The target is a protein from Roseateles that contains a putative restriction endonuclease domain. The site in play is a patchwork of strands, loops and stretches of helix, with hydrophobic and charged side chains lying close together.

Target sequence: MAYPQTTKQCMTSDEFLAWSSDDGLRYELIDGQTIVMQTPIDRHQTVMGNIWLACRQHLKDTACTAYMALDVRVDDANCLVPDVFVTCGREDKATPRGKTHVPLVVEVLSPSTAAFDRNGKFARYRRLPALCEYMLVDVERLSTEVHRRCPDGAWEVLRHSAADIVELMSIDLQLRGDLIFADLERAA

The binder is an antibody Fv, which starts as: VH: QVQLVQSGAEVKKPGASVKVSCKASGYTFTDYAIHWVRQAPGQGLEWMGYIQPGDGETSYHQNFKDRVTMTRDTSISTAYMELSRLRSDDTAVYYCARLSTVKRTVYGMGIWGQGTTVTVSS VL: DIVMSQSPSSLSASVGDRVTITCKSSQSEEYALAAMMYFAWYQQKPGKSPKLLIYWAKRLHSGVPDRFSGSGSGTDFTLTISSLQPEDFATYYCQQGFGVMTFGQGTKLEIK

Modelled complex:
Amino acid sequence: MAYPQTTKQCMTSDEFLAWSSDDGLRYELIDGQTIVMQTPIDRHQTVMGNIWLACRQHLKDTACTAYMALDVRVDDANCLVPDVFVTCGREDKATPRGKTHVPLVVEVLSPSTAAFDRNGKFARYRRLPALCEYMLVDVERLSTEVHRRCPDGAWEVLRHSAADIVELMSIDLQLRGDLIFADLERAA
Amino acid sequence: QVQLVQSGAEVKKPGASVKVSCKASGYTFTDYAIHWVRQAPGQGLEWMGYIQPGDGETSYHQNFKDRVTMTRDTSISTAYMELSRLRSDDTAVYYCARLSTVKRTVYGMGIWGQGTTVTVSS
Amino acid sequence: DIVMSQSPSSLSASVGDRVTITCKSSQSEEYALAAMMYFAWYQQKPGKSPKLLIYWAKRLHSGVPDRFSGSGSGTDFTLTISSLQPEDFATYYCQQGFGVMTFGQGTKLEIK
Repeated sequence: MAYPQTTKQCMTSDEFLAWSSDDGLRYELIDGQTIVMQTPIDRHQTVMGNIWLACRQHLKDTACTAYMALDVRVDDANCLVPDVFVTCGREDKATPRGKTHVPLVVEVLSPSTAAFDRNGKFARYRRLPALCEYMLVDVERLSTEVHRRCPDGAWEVLRHSAADIVELMSIDLQLRGDLIFADLERAA
Repeated sequence: QVQLVQSGAEVKKPGASVKVSCKASGYTFTDYAIHWVRQAPGQGLEWMGYIQPGDGETSYHQNFKDRVTMTRDTSISTAYMELSRLRSDDTAVYYCARLSTVKRTVYGMGIWGQGTTVTVSS
Repeated sequence: DIVMSQSPSSLSASVGDRVTITCKSSQSEEYALAAMMYFAWYQQKPGKSPKLLIYWAKRLHSGVPDRFSGSGSGTDFTLTISSLQPEDFATYYCQQGFGVMTFGQGTKLEIK
């Protein structure tokens, strides 16, 4: 599902990062268009938090930091907001919004956004020079897929079921599926 | 039996061009990039670039960018590396190589051609 | 472009010895964790194509004896051979690459 646009205008990433909407809504910038972000439900938040916590604990005392729901500046017309991402960039420590040195992005899928997360967002995230892995988490099927950049520039996909260990090679972390999907409300 | 089999040795004069072939077998040719690596006598390995056989996309090391052309013919599962304006210091063994696999995340070049000796002399 | 510095350039050792070869990458500290994904060790004997030994800095390639091991932290990587065999006398190369691949200059391991 495409997010509704508030106006039909073309905005740069610099303009977007300086912008405040004043309407209490959160936005992404996609090809110069502001797109309203969808409000998540509890199961989405739980998985997002489980992954963020595992990354944060693992990255303690390293140069890398995991963030939730913060802008990533892809290029001059695109600022996306991943559910979880990791930055290891020195310059990113001085940049409150619009991080650029991102080896790992995680998106927790919802039914309304799943197709764009798999295709449109991934195509844009691939423009990040540091991106090594793009992880998609399906809360309904209790499954994950990891897109990993190969040494020759190609991307492979690795699919996992709920019981599998998910290797996040970009940050040297093994995530157990039972940690990713822990404590979900209304279990299937 | 995944194999890369290269064309035979070449002797060239300075200023000429050389085109080395690398025929793949035992796997789906379009699924894996072909890398080219050379080694001058008594020297180490020098990566030259790769070609993606599916769409023909290439990436060249800056040291060769102006002189190398990598191509392929998918109908015969063969990759080619052409180096132009040859100099005596281009005398080397030229290897083609492929990653062990990309679909189960094993990296590193585990599959190599036998090498093609190119001698450039006046 | 990254630079891979191997040490030592050459080494003399006897059958049964433990050997350590090191490789230092000029890769930015920002990529230190991800750099392991793209790090490999190769063995090459005279007149032969290189053979992959180790990928992901520490994983043995299929068919490689377990006397070979790899380790790495940040930008520093190590190949260890726990007990040299006669067939291990060769030249060893480290390699790292993300789009652009770079080999170390090589370490020649000779019989003492």

Binder residues are marked HC for the heavy chain or LC for the light chain, and unmarked residues belong to the target. Numbering runs sequentially along each chain. Every structure and binding effect here, however believable, is computed rather than measured.

At the outset, the HC loops gather around Pro151 and Asp152, while the first LC loop, CDR-L1, stretches from Arg90 to Ile171. Each round makes one or two swaps in the best design so far, the incumbent.

Round 1. What comes of changing LC leucine 33 to phenylalanine?

Result: The design is predicted to bind more tightly and becomes the incumbent. LC Leu33, in CDR-L1, touches only Ile171. The ring keeps that contact and adds Leu59, Cys64, Ser170 and Asp172, so it probably covers a partly hydrophobic patch that leucine leaves open. Nearby, LC Met36 comes to rest on Asp172, though LC Met37 slips off Ser170.

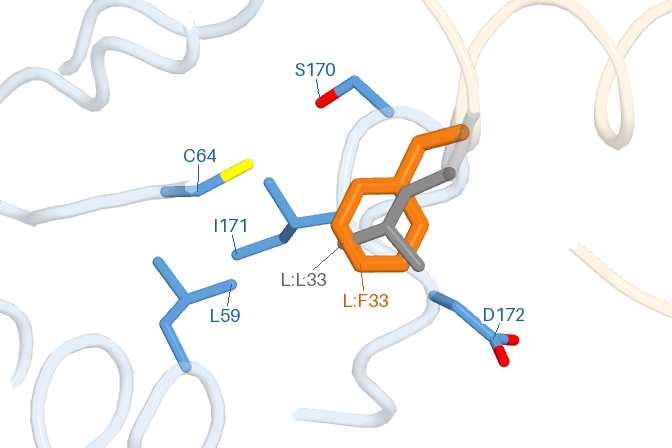
LC leucine 33 (gray) to phenylalanine (orange), with the target's Leu59, Cys64, Ser170, Ile171 and Asp172 in blue. Each close-up shows one of several predicted models, with close polar atoms joined by dashes; the text goes by what most predictions agree on, which may be fewer bonds.

Round 2. How does HC threonine 105 to valine fare alongside LC tyrosine 31 to arginine?

Result: A predicted loss, and the incumbent stays. In CDR-H3, HC Thr105 lies against Arg148 and Met169; valine, lacking the hydroxyl, sits against Glu156, Leu158 and Met169. In CDR-L1, LC Tyr31 rests on His101 and Ala130, whereas arginine only grazes His101. Losing that aromatic packing is a plausible cause, but either swap could be responsible.

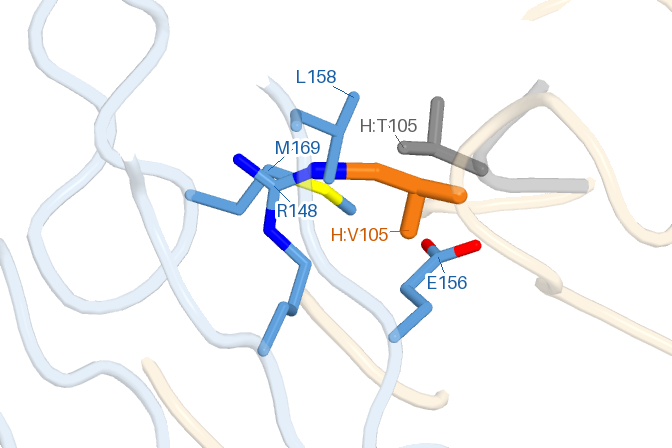
HC threonine 105 to valine, beside Arg148, Glu156, Leu158 and Met169.

Round 3. What about HC alanine 33 to leucine with HC leucine 99 to histidine?

Result: This is a far poorer predicted binder, and both swaps are dropped. HC Ala33 in CDR-H1 touches Asp152, and HC Leu99 in CDR-H3 touches Pro151. The variant cannot be placed reliably on the target, so there are no new contacts to explain the loss. Crowding around this target loop is one possibility.

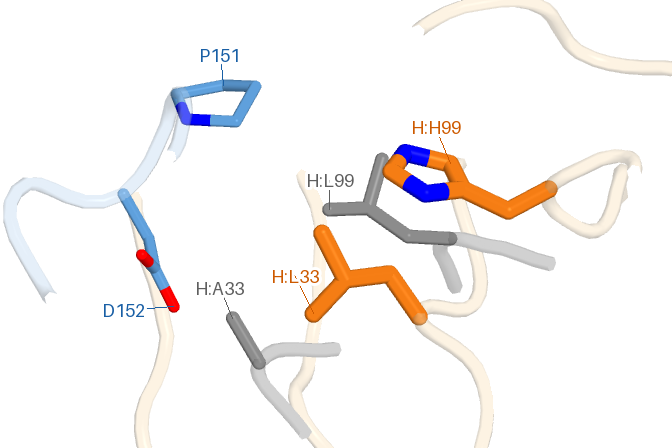
HC alanine 33 to leucine and HC leucine 99 to histidine, with Pro151 and Asp152.

Round 4. What happens when CDR-L1 takes both LC glutamate 30 to aspartate and LC alanine 35 to leucine?

Result: The pair brings a predicted gain and is carried forward. Like the glutamate, LC Asp30 lies against Gly89 and Arg90, hydrogen bonds to the Arg90 backbone, and uses its own backbone to bond with His101. It also makes a salt bridge with Arg90, which picks up a hydrogen bond from LC Ser28. LC position 35 has no lasting contact before or after. The links to Arg90 are a tempting explanation, but leucine could also influence the loop's shape.

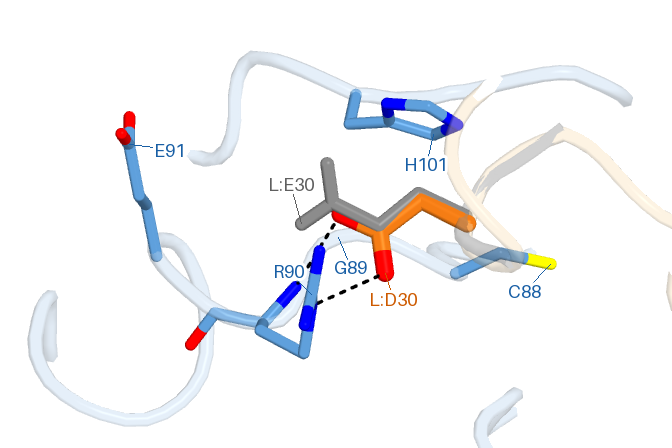
LC glutamate 30 to aspartate, near Gly89, Arg90 and His101.

Round 5. Where does LC aspartate 30 to phenylalanine lead, together with LC phenylalanine 33 to leucine?

Result: The variant is predicted to bind much more weakly and is set aside. LC Phe30 settles on His101 and Pro129, and the polar links to Arg90 disappear, including the one from LC Ser28. LC Leu33 meets Cys88 and Pro103 instead of the patch around Leu59 and Ile171. The loop appears to lose two footholds at once.

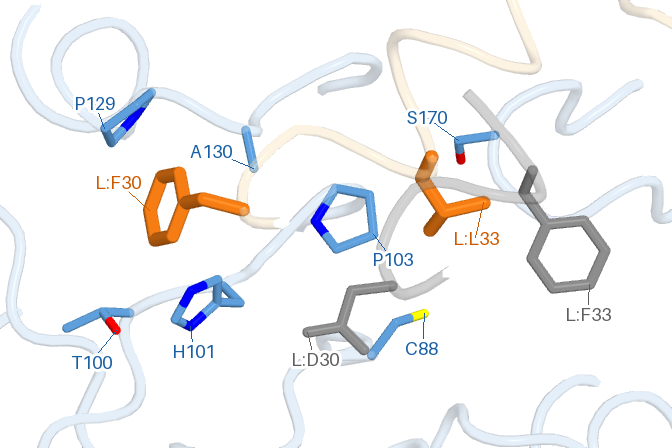
LC aspartate 30 to phenylalanine and LC phenylalanine 33 to leucine, among Cys88, His101, Pro103 and Pro129.

Round 6. How does the design respond to HC tyrosine 107 to tryptophan plus LC tyrosine 38 to valine?

Result: A large predicted loss leaves the incumbent in place. HC Tyr107, in CDR-H3, spreads across Arg148, Cys150, Pro151 and Met169 and hydrogen bonds to Glu156. LC Tyr38, in CDR-L1, touches Cys132 and Pro151 and bonds to the Arg149 backbone. No dependable binding arrangement emerges for the variant. Both replacements change the shape and remove a hydroxyl, which may matter at either position.

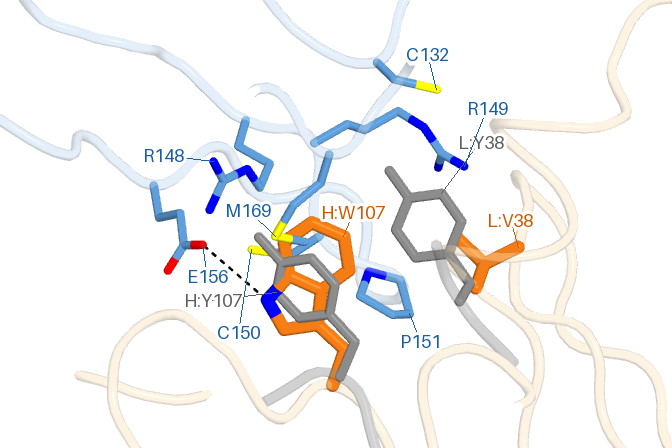
HC tyrosine 107 to tryptophan and LC tyrosine 38 to valine, around Cys132, Arg148, Arg149, Pro151 and Glu156.

Round 7. What does LC aspartate 30 to tryptophan do alone?

Result: It makes a poorer predicted binder, so aspartate stays. Tryptophan lies against Cys88, Gly89 and Arg90, but the salt bridge and hydrogen bonds to Arg90 are gone, LC Ser28's included. A new bond from LC Tyr31 to His101 apparently cannot compensate. This spot seems to value polar partners over bulk.

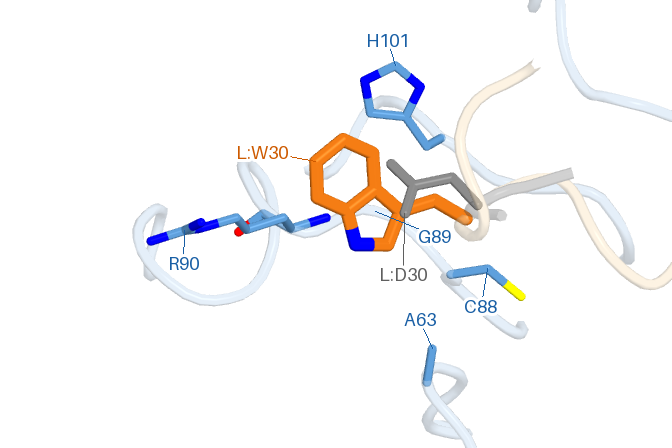
LC aspartate 30 to tryptophan, with Cys88, Gly89, Arg90 and His101.

Round 8. What follows from HC threonine 105 to serine and LC methionine 36 to lysine?

Result: A better predicted binder, which takes over as the incumbent. HC Thr105 by now rests on Leu158, while the smaller serine hydrogen bonds to Arg148 and Glu156. In CDR-L1, LC Met36 merely touches Asp172, while lysine forms a salt bridge with it. Both swaps give charged target residues a polar partner, and their shares of the gain cannot be separated.

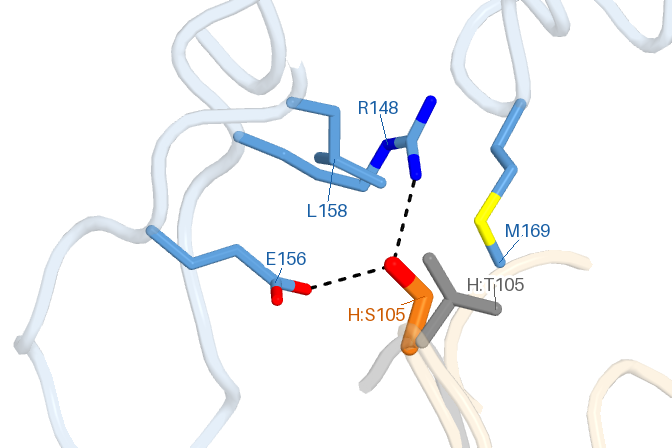
HC threonine 105 to serine, beside Arg148, Glu156, Leu158 and Met169.

Round 9. What is the effect of LC arginine 59 to histidine?

Result: Predicted binding is about the same, and arginine is retained. This CDR-L2 residue forms a salt bridge with Glu167, whereas histidine finds no regular partner. The bridge seems to add little, perhaps because water competes well for these charges.

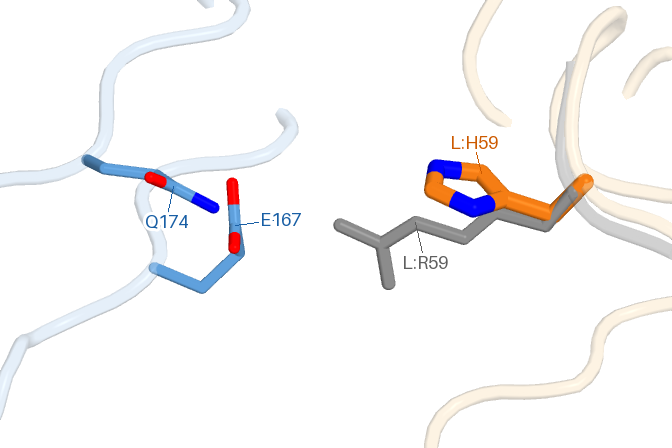
LC arginine 59 to histidine, with Glu167 and Gln174.

Round 10. And LC methionine 37 to glutamine?

Result: The design is predicted to bind far more weakly, and the swap is discarded. LC Met37, in CDR-L1, nestles among Cys132, Arg148, Met169 and Ser170. Glutamine is similar in length but polar, and holds no stable contact. The antibody shifts on the target, and LC Ser28 loses its bond to Arg90, suggesting that methionine acts as a hydrophobic anchor.

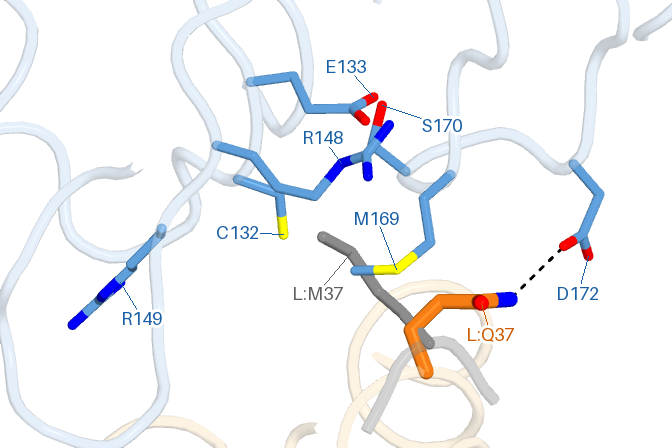
LC methionine 37 to glutamine, among Cys132, Arg148, Met169 and Ser170.

Round 11. How do LC alanine 34 to glutamine and LC arginine 59 to lysine play out?

Result: No real predicted change, so neither is adopted. LC Ala34, in CDR-L1, only brushes Cys132; glutamine leans on it and hydrogen bonds to the Ala130 backbone. LC Lys59, despite its charge, does not keep the bridge to Glu167. The effects could cancel, though round 9 suggests both are small.

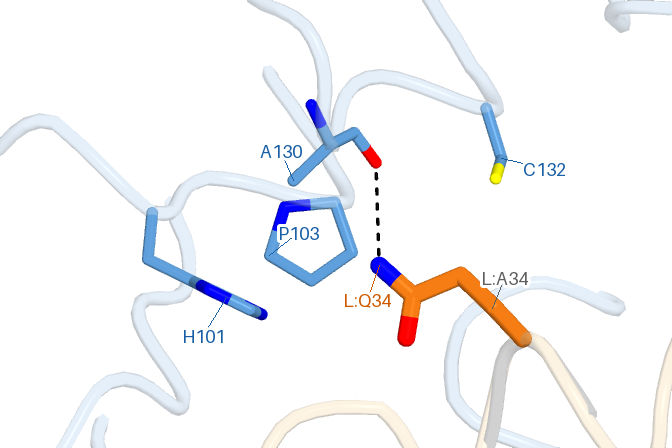
LC alanine 34 to glutamine, near His101, Pro103, Ala130 and Cys132.

Round 12. What of HC arginine 104 to lysine with LC aspartate 30 to glutamate?

Result: The prediction is roughly a tie, and the incumbent holds. Neither side chain at HC position 104, in CDR-H3, engages the target consistently. LC Glu30 keeps the backbone-mediated bonds with Arg90 and His101, but the salt bridge goes, as do LC Ser28's bond to Arg90 and LC Tyr31's contact with Ala130.

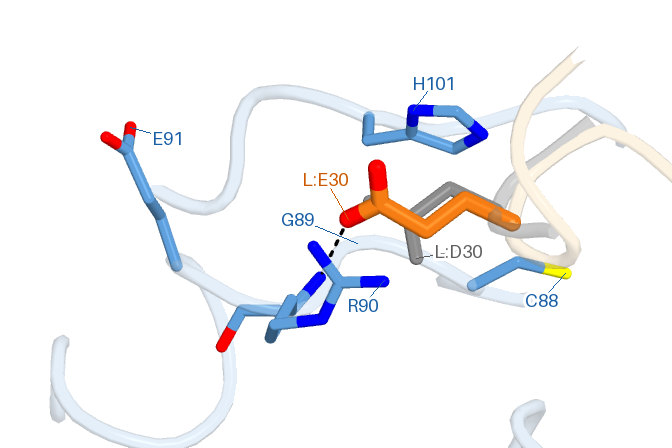
LC aspartate 30 to glutamate, near Gly89, Arg90 and His101.

Round 13. How does HC leucine 99 to tyrosine compare with the incumbent?

Result: It is a much poorer predicted binder, so leucine remains. Both side chains touch Pro151, but with tyrosine, HC Tyr107 loses its packing against Glu156 and LC Met37 parts from Ser170. The larger ring may displace its neighbours, although these modest changes do not fully explain so large a loss.

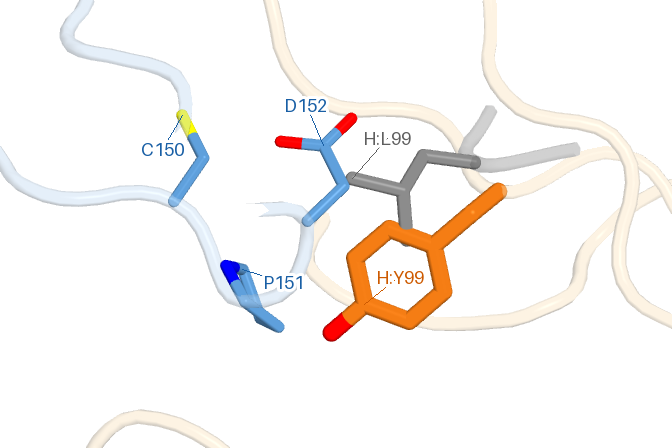
HC leucine 99 to tyrosine, with Cys150, Pro151 and Asp152.

Round 14. What does LC aspartate 30 to glutamate do by itself?

Result: Predicted binding hardly moves, and aspartate is kept. Glutamate still lies against Gly89 and Arg90 with the backbone-mediated bonds intact, while the salt bridge and the same LC Ser28 and LC Tyr31 contacts vanish again. Either acid seems to serve, which cautions against crediting round 4 to the salt bridge alone.

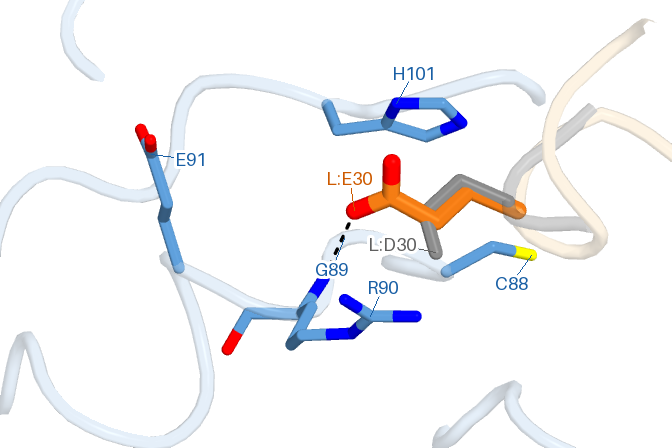
LC aspartate 30 to glutamate, shown with Cys88, Gly89, Arg90, Glu91 and His101.

Round 15. What comes of HC alanine 33 to tyrosine?

Result: The predicted loss is large, and alanine stays. Tyrosine keeps the Asp152 contact and adds Ala154, and HC Ser105 now touches Met169. However, HC Gln52 loses its hydrogen bond to the Asp152 backbone. The extra bulk probably disturbs a close fit, a reading consistent with the leucine in round 3.

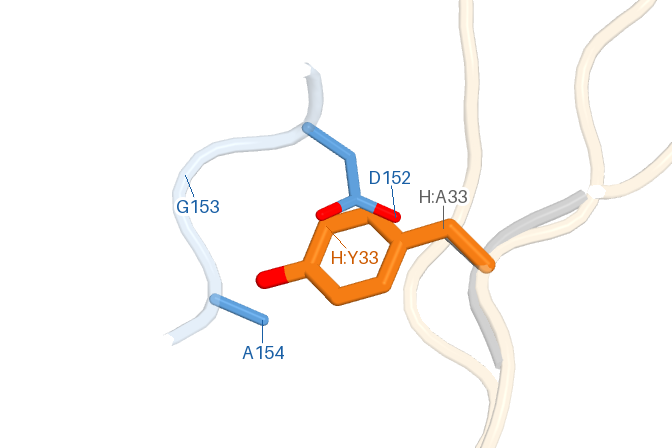
HC alanine 33 to tyrosine, with Asp152, Gly153 and Ala154.

The best design overall is the incumbent from round 8, a far better predicted binder than the start, with a confidently modelled interface. It differs by HC Ser105, LC Asp30, LC Phe33, LC Leu35 and LC Lys36.

Final sequence: VH: QVQLVQSGAEVKKPGASVKVSCKASGYTFTDYAIHWVRQAPGQGLEWMGYIQPGDGETSYHQNFKDRVTMTRDTSISTAYMELSRLRSDDTAVYYCARLSTVKRSVYGMGIWGQGTTVTVSS VL: DIVMSQSPSSLSASVGDRVTITCKSSQSEDYAFALKMYFAWYQQKPGKSPKLLIYWAKRLHSGVPDRFSGSGSGTDFTLTISSLQPEDFATYYCQQGFGVMTFGQGTKLEIK

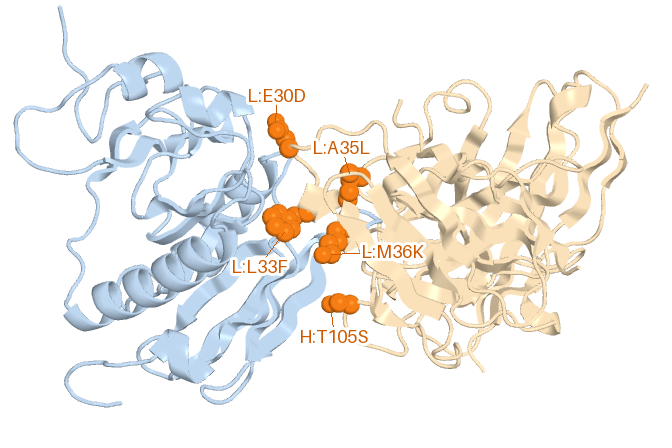
The whole final complex, with the target pale blue, the binder pale orange and the side chains that differ from the start as orange spheres.

So what does this target want? In CDR-L1, the predictions favor phenylalanine at LC 33 for the patch around Leu59 and Ile171, methionine at LC 37 against Cys132 and Met169, and either acid at LC 30 beside Arg90. They also favor, as a pair, serine at HC 105 for Arg148 and Glu156 and lysine at LC 36 for Asp172. LC 59 tolerates the alternatives tried.

Around Pro151 and Asp152, they favor the original fit: a small residue at HC 33, leucine at HC 99, and tyrosines at HC 107 and LC 38 (changed only together), with HC Tyr50 and HC Gln52 bonding to the target backbone. The swaps to avoid, on these predictions, are those that add bulk against that loop, put an aromatic ring at LC 30, or replace LC Met37 with a polar side chain.